The target is a Cro/C1-type HTH DNA-binding domain-containing protein from Filimonas lacunae.

Target sequence: MPRNSTYVKEGILTGKIKTWEQIFDLYSISWIALDSGFRNATLRKKSRDTADFNAKETLKLAALFGLTYGQLHKFNLKCTGNKEYFK

Starting minibinder: MKAIKKYLRDAFKSGDVTLRELYEILKRALEMYPGEVTEDKVNDVFMAFLKAIDESGELGENAPENFEKAVKAVQ

Every structure and outcome here is a computed prediction, not a lab measurement.

## Mutant 1

The first swaps in the binder are aspartate 16 to lysine and tyrosine 23 to glutamine. Loop residue Asp16 grazes target Asn54, while Tyr23, in helix 2, rests on target Tyr85. Under these swaps, the predicted interface becomes stronger, making this mutant the template for further changes. Both new residues keep the same partners, and binder Gly15 gains a backbone hydrogen bond to target Ala55. Neither swap can be credited alone.

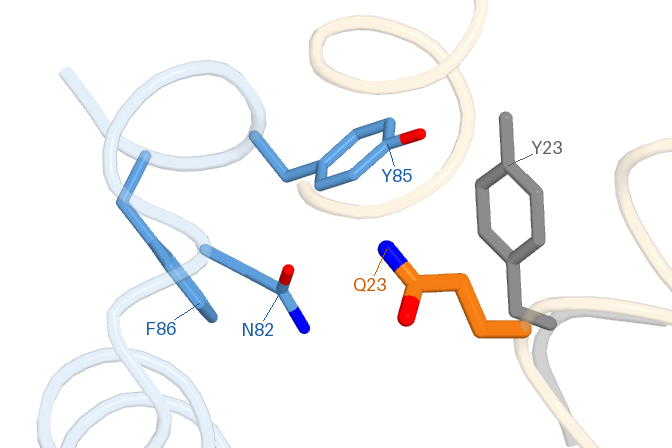
Tyrosine 23 to glutamine near target Tyr85 and Phe86, with the old side chain gray, the new one orange and target residues blue. Here and below, any dashes link polar atoms that lie close in one sampled model; the text follows the consensus of the predictions, so the two can differ.

## Mutant 2

Asparagine 43 to leucine alters a helix 3 residue that touches target Tyr85 and hydrogen-bonds to its backbone. After the swap, predicted affinity is about the same, so the template stays. Leucine packs against target Phe86, perhaps offsetting the lost bond.

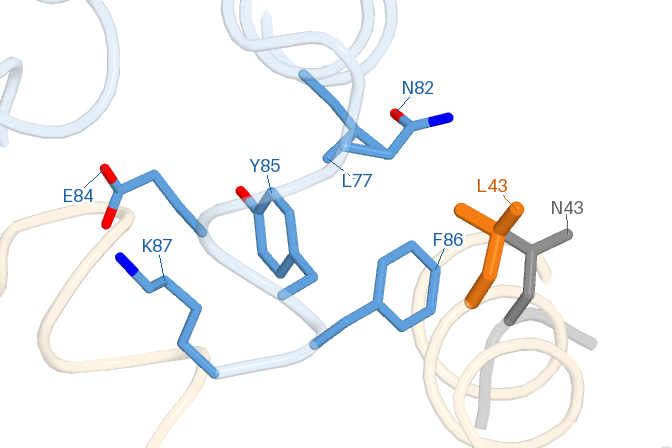
Asparagine 43 to leucine near target Glu84, Tyr85, Phe86 and Lys87.

## Mutant 3

Lysine 27 to arginine comes with tyrosine 33 to glutamate. Lys27, in helix 2, brushes target Tyr85; loop residue Tyr33 has no lasting target contact. With both present, modelled binding appears unaffected, and neither is kept. The new side chains probably sit outside the interface, since neither engages the target steadily.

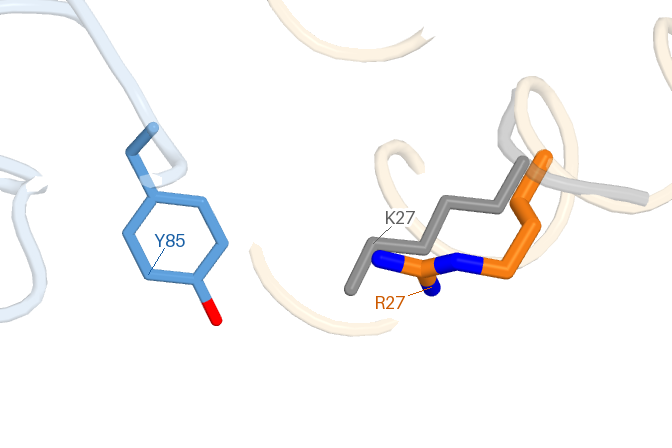
Lysine 27 to arginine beside target Tyr85.

## Mutant 4

Lysine 27 to arginine now goes in alone, at the fringe of target Tyr85. It has no real effect on predicted binding and is dropped. Arginine again finds no steady partner, suggesting the original touch matters little.

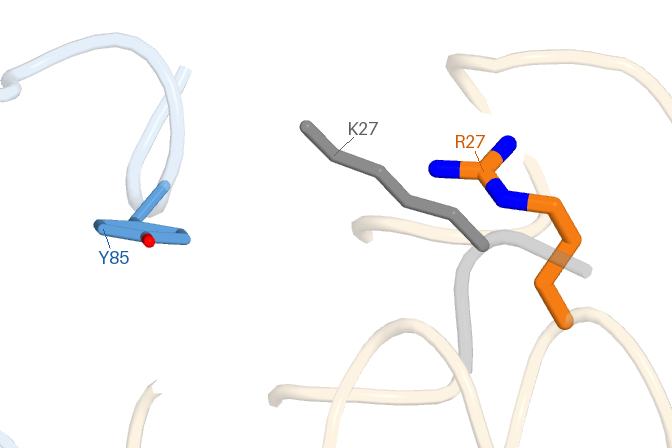
Lysine 27 to arginine, with target Tyr85 drawn.

## Mutant 5

The swaps are aspartate 54 to leucine and leucine 59 to isoleucine. Asp54, in helix 3, hydrogen-bonds to target Thr68 and the Gly70 backbone; the binder's Leu59, in a loop, packs against target Leu59 and Tyr69. Predicted affinity falls sharply, and the template stands. No reliable binding pose emerges. Leucine cannot replace aspartate's hydrogen bonds, a plausible cause, though isoleucine may contribute.

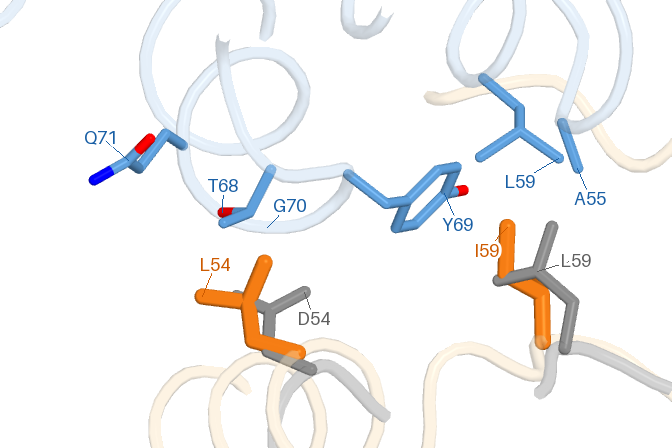
Aspartate 54 to leucine and leucine 59 to isoleucine, laid onto the earlier pose near target Leu59, Thr68, Tyr69 and Gly70.

## Mutant 6

Isoleucine 53 to valine shortens a helix 3 side chain lying against target Tyr69. The predicted effect is neutral, and isoleucine stays. Valine still reaches the ring, so the extra carbon seems dispensable.

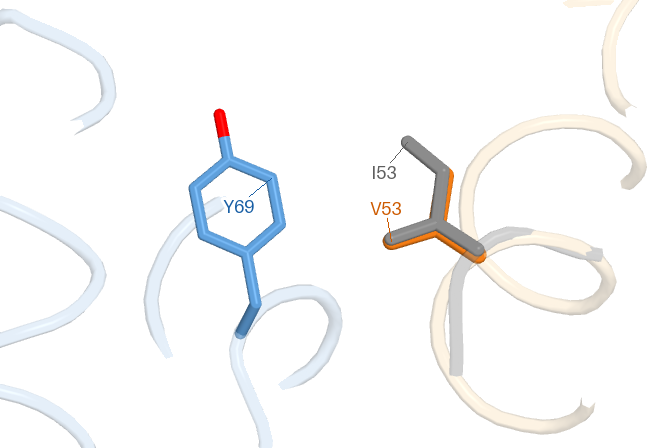
Isoleucine 53 to valine against target Tyr69.

## Mutant 7

Glutamine 23 to tyrosine is paired with leucine 30 to alanine, both in helix 2. Gln23 lies on target Tyr85, while Leu30 has no steady target contact. Under these swaps, the modelled interface becomes much stronger, and this is the new template.

Tyr23 packs against target Glu84 and Tyr85 and hydrogen-bonds to the Glu84 backbone, which binder Asn43 now also bonds to. The starting design's tyrosine lacked that bond, so its surroundings probably matter. Ala30 stays off the interface but could act indirectly.

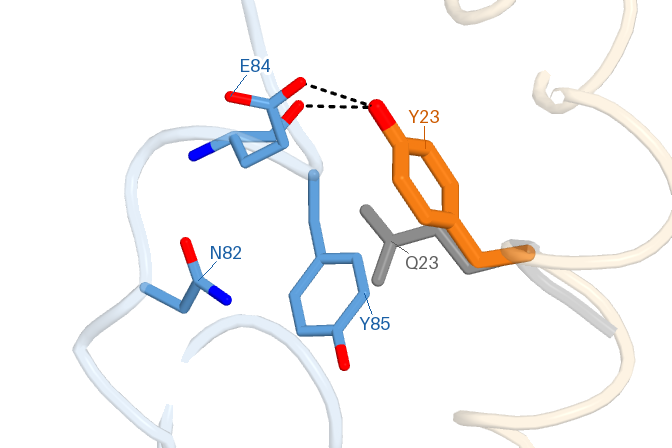
Glutamine 23 to tyrosine near target Asn82, Glu84 and Tyr85.

## Mutant 8

Next come phenylalanine 12 to tryptophan and leucine 19 to arginine. Phe12, in helix 1, touches target Ala55. Leu19, in helix 2, nestles among target Ala51, His73, Asn76 and Leu77, with backbone hydrogen bonds to Ala51 and Phe53. After the swaps, predicted affinity is far lower, and both are discarded. The binder has no dependable pose. Burying a charge in this partly hydrophobic pocket is probably costly, although tryptophan's bulk could also interfere.

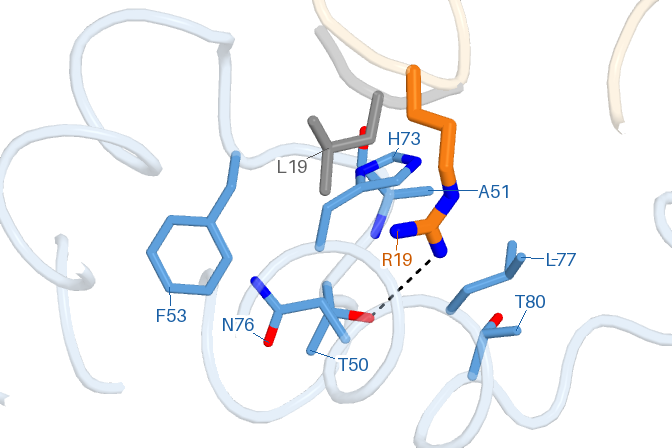
Leucine 19 to arginine among target Ala51, Phe53, His73, Asn76 and Leu77.

## Mutant 9

Asparagine 43 to leucine returns on the current template, where Asn43 hydrogen-bonds to the backbones of target Glu84 and Tyr85 and touches Lys87. With leucine present, modelled binding appears greatly diminished, so asparagine stays.

Leu43 packs against target Tyr85, Phe86 and Lys87, and binder Asp44 gains a salt bridge to Lys87, but the backbone bonds disappear. Asparagine's amide likely has a bigger role here than in mutant 2, which shows how a swap can depend on its background.

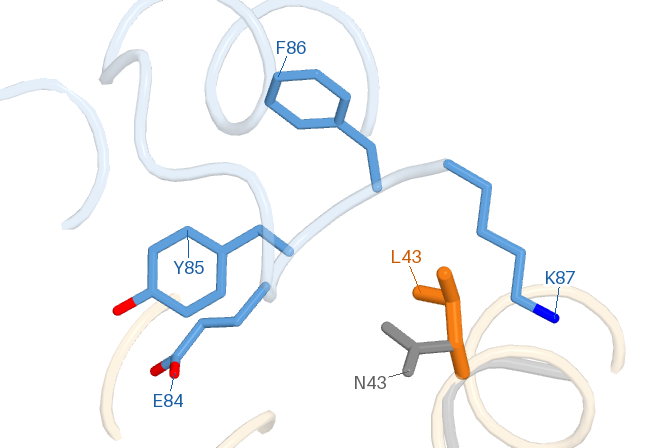
Asparagine 43 to leucine along target Glu84, Tyr85, Phe86 and Lys87.

## Mutant 10

Leucine 19 to tyrosine joins leucine 22 to phenylalanine in helix 2. Leu19 occupies the pocket by target His73, and Leu22 skims target Tyr69 and His73. Together, the swaps severely impair predicted binding and are rejected. Tyr19 adds hydrogen bonds to target Thr58 and Asn76, and Phe22 packs on His73. However, binder Tyr23 loses its bond to target Glu84, and Asn43 its bond to target Tyr85. The larger rings may shift the binder.

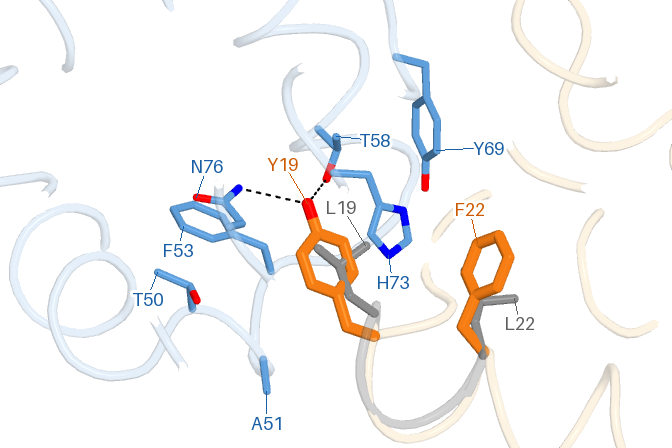
Leucine 19 to tyrosine and leucine 22 to phenylalanine near target Thr58, Tyr69, His73 and Asn76.

## Mutant 11

Methionine 47 to leucine changes a helix 3 residue touching target Lys74 and Phe86. Predicted affinity falls, and methionine is retained. Leucine contacts only Lys74, presumably because its shorter, branched chain cannot span both.

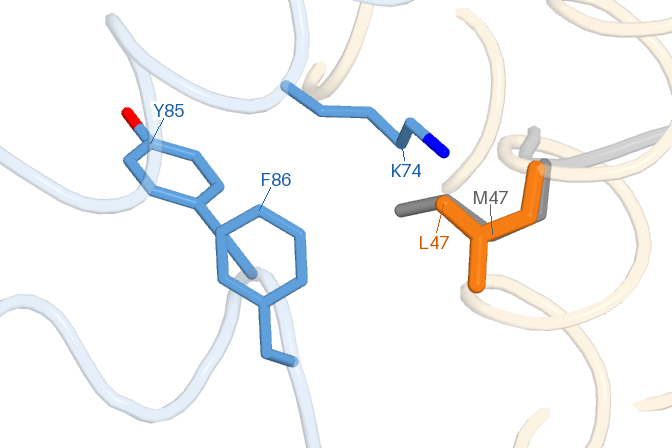
Methionine 47 to leucine near target Lys74 and Phe86.

## Mutant 12

The swaps are leucine 19 to valine and arginine 20 to glutamine. Beside the pocket-filling Leu19, Arg20 forms salt bridges with target Asp49 and Asp52. The predicted effect is strongly unfavorable, leaving the template unchanged. Backbone bonds survive, but valine misses target Asn76 and neutral glutamine forms no salt bridges. Either loss could be responsible.

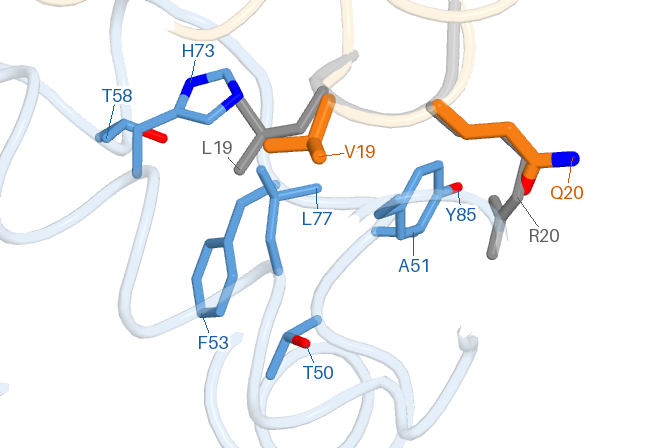
Leucine 19 to valine and arginine 20 to glutamine near target Ala51, Phe53, His73 and Leu77.

## Mutant 13

Arginine 20 to lysine accompanies leucine 50 to arginine. Arg20 pairs with the target's aspartates, and Leu50, in helix 3, lies against target His73 and Lys74. Under these swaps, the predicted interface becomes much weaker, so neither carries forward. Lysine keeps the charge yet loses the salt bridges. Arg50 touches target Tyr69, Gly70 and His73, and binder Asn43 loses its bonds to the target backbone. Lysine's shorter reach and repulsion between Arg50 and target Lys74 are both possible causes.

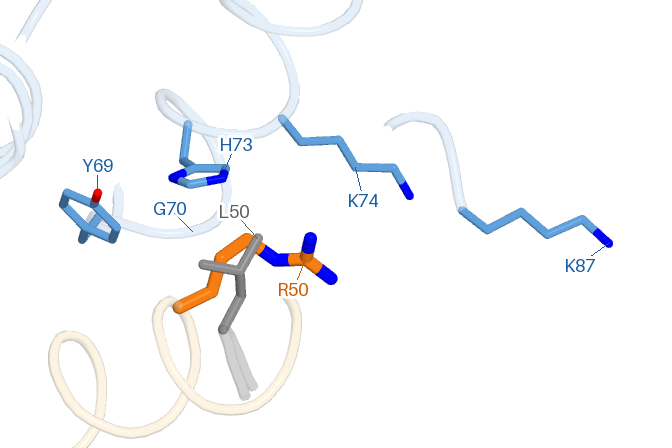
Leucine 50 to arginine near target Tyr69, Gly70, His73 and Lys74.

## Mutant 14

Leucine 19 to phenylalanine is combined with aspartate 54 to glutamate. Leu19 sits in its pocket, while Asp54 hydrogen-bonds to target Thr68 and the Tyr69 and Gly70 backbones. After the swaps, expected affinity is much lower, and the template stays. No trustworthy pose is found. Both replacements are larger, and either might spoil a close fit.

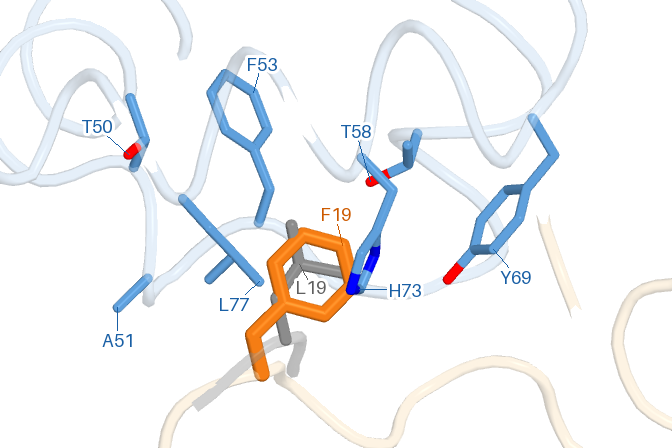
Leucine 19 to phenylalanine among target Ala51, Phe53, His73 and Leu77.

## Mutant 15

Tyrosine 23 to glutamine, alone this time, replaces the ring that touches target Glu84 and Tyr85 and bonds to the Glu84 backbone. With glutamine present, predicted binding appears sharply diminished, so tyrosine remains. Gln23 keeps only the Tyr85 contact. Tyrosine's reach to Glu84 therefore seems important in this template, whereas the tyrosine replaced in mutant 1 had no such bond to lose.

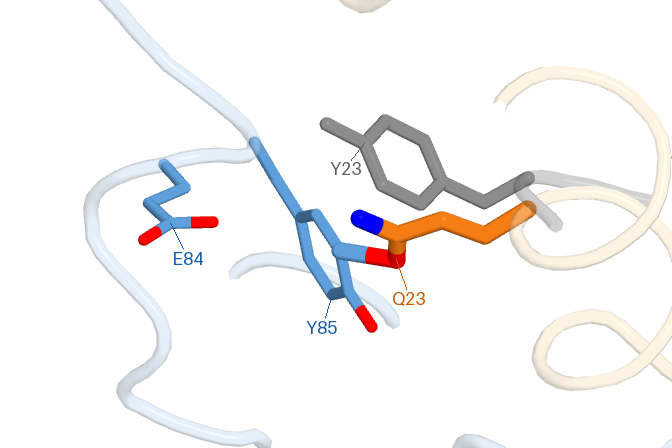
Tyrosine 23 to glutamine beside target Glu84 and Tyr85.

## Mutant 16

Leucine 19 to tyrosine is tested alone in the pocket lined by target Ala51, His73, Asn76 and Leu77. It greatly impairs modelled binding and is set aside. Tyrosine again hydrogen-bonds to target Thr58 and Asn76, but binder Asn43 loses its bond to target Tyr85, and binder Leu59 leaves target Ala55. Extra local contacts apparently cannot make up for a poorer overall fit.

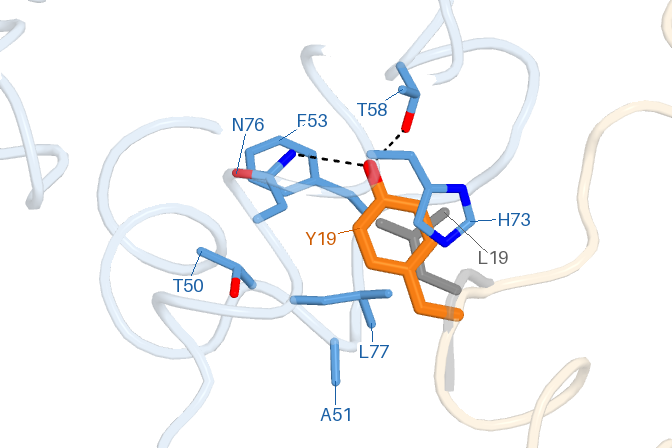
Leucine 19 to tyrosine among target Phe53, Thr58, His73, Asn76 and Leu77.

## Mutant 17

Leucine 19 to isoleucine and aspartate 54 to asparagine alter the pocket residue and the partner of target Thr68, Tyr69 and Gly70. Predicted affinity falls steeply, and neither swap is adopted. Isoleucine keeps leucine's contacts, while Asn54 bonds only to Thr68. A charged carboxylate probably suits those backbone NH groups at the start of a target helix better, though isoleucine's branching may also cost something.

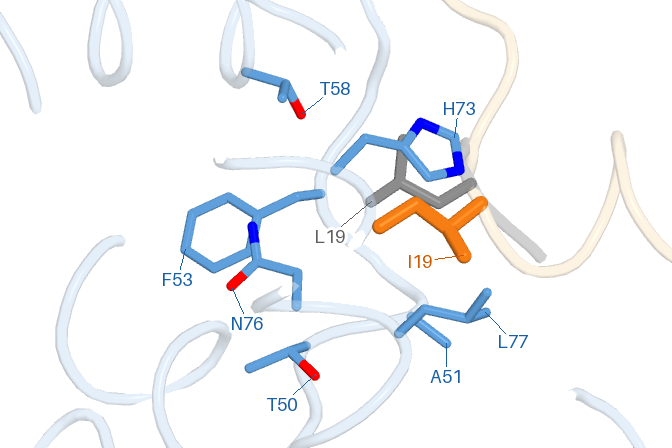
Leucine 19 to isoleucine among target Ala51, His73, Asn76 and Leu77.

## Mutant 18

Leucine 59 to alanine trims the binder loop residue covering target Ala55, Leu59 and Tyr69. The computed effect is highly unfavorable, so leucine stays. Alanine reaches only target Leu59, likely leaving this hydrophobic patch underfilled.

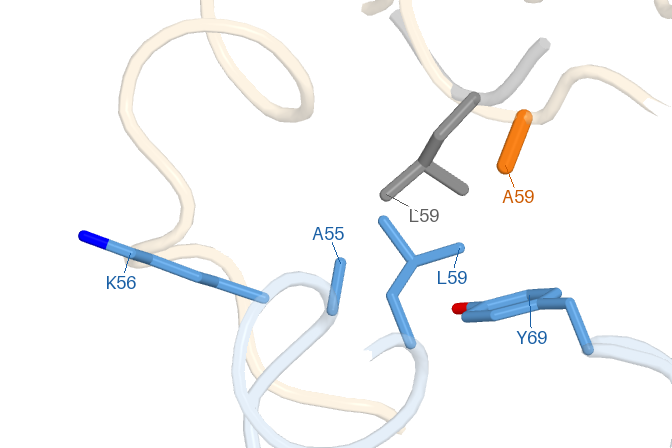
Leucine 59 to alanine near target Ala55, Leu59 and Tyr69.

## Mutant 19

Phenylalanine 46 to tyrosine adds a hydroxyl to a helix 3 ring packed against target His73 and Leu77. Under this swap, the predicted interface becomes stronger, and it is kept. Tyr46 preserves the packing and hydrogen-bonds to His73, which probably explains the gain.

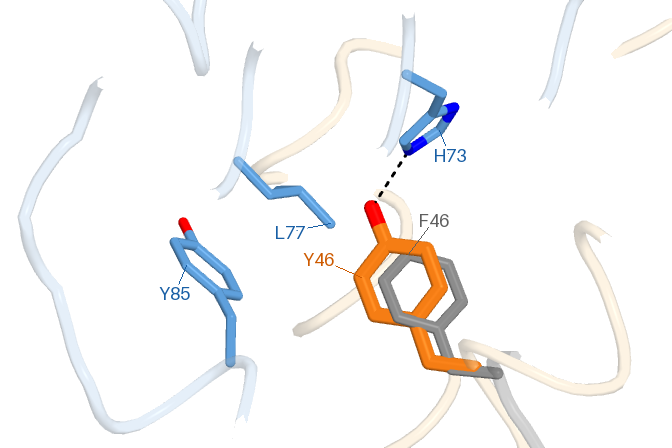
Phenylalanine 46 to tyrosine near target His73, Leu77 and Tyr85.

## What the predictions favor

Mutant 19 is the best design overall, predicted to bind far better than the starting binder, from which it differs by Lys16, Ala30 and Tyr46.

Final sequence: MKAIKKYLRDAFKSGKVTLRELYEILKRAAEMYPGEVTEDKVNDVYMAFLKAIDESGELGENAPENFEKAVKAVQ

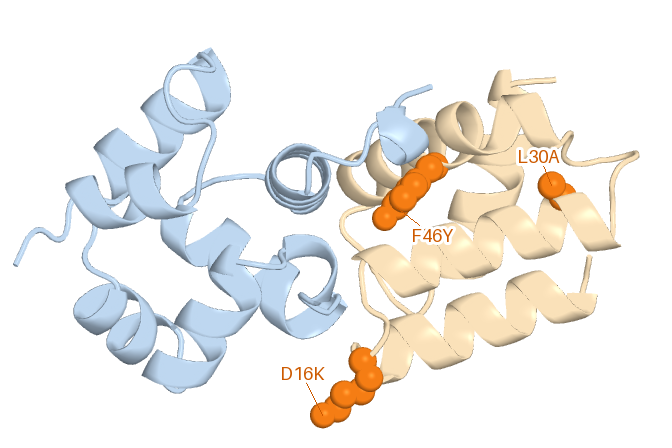
The final complex, with the target pale blue, the binder pale orange and side chains that differ from the start as orange spheres.

The predictions favor leucine at binder position 19, in the pocket by target His73, and tyrosine at 46, bonding to that histidine. Tyr23 and Asn43 supply hydrogen bonds to the target's Glu84–Tyr85 backbone. Long hydrophobic side chains suit binder positions 47 and 59, with methionine reaching target Phe86 and leucine covering target Tyr69. Arg20, facing target Asp49 and Asp52, Leu50, against target His73, and Asp54, at target Thr68–Gly70, also look worth keeping, though they were only changed in pairs with other swaps.

Binder positions 27, 33 and 53 tolerate the swaps tried. Elsewhere, the predictions argue against extra bulk at 19, shorter side chains at 47 and 59, and giving up the backbone hydrogen bonds made by 23, 43 and probably 54.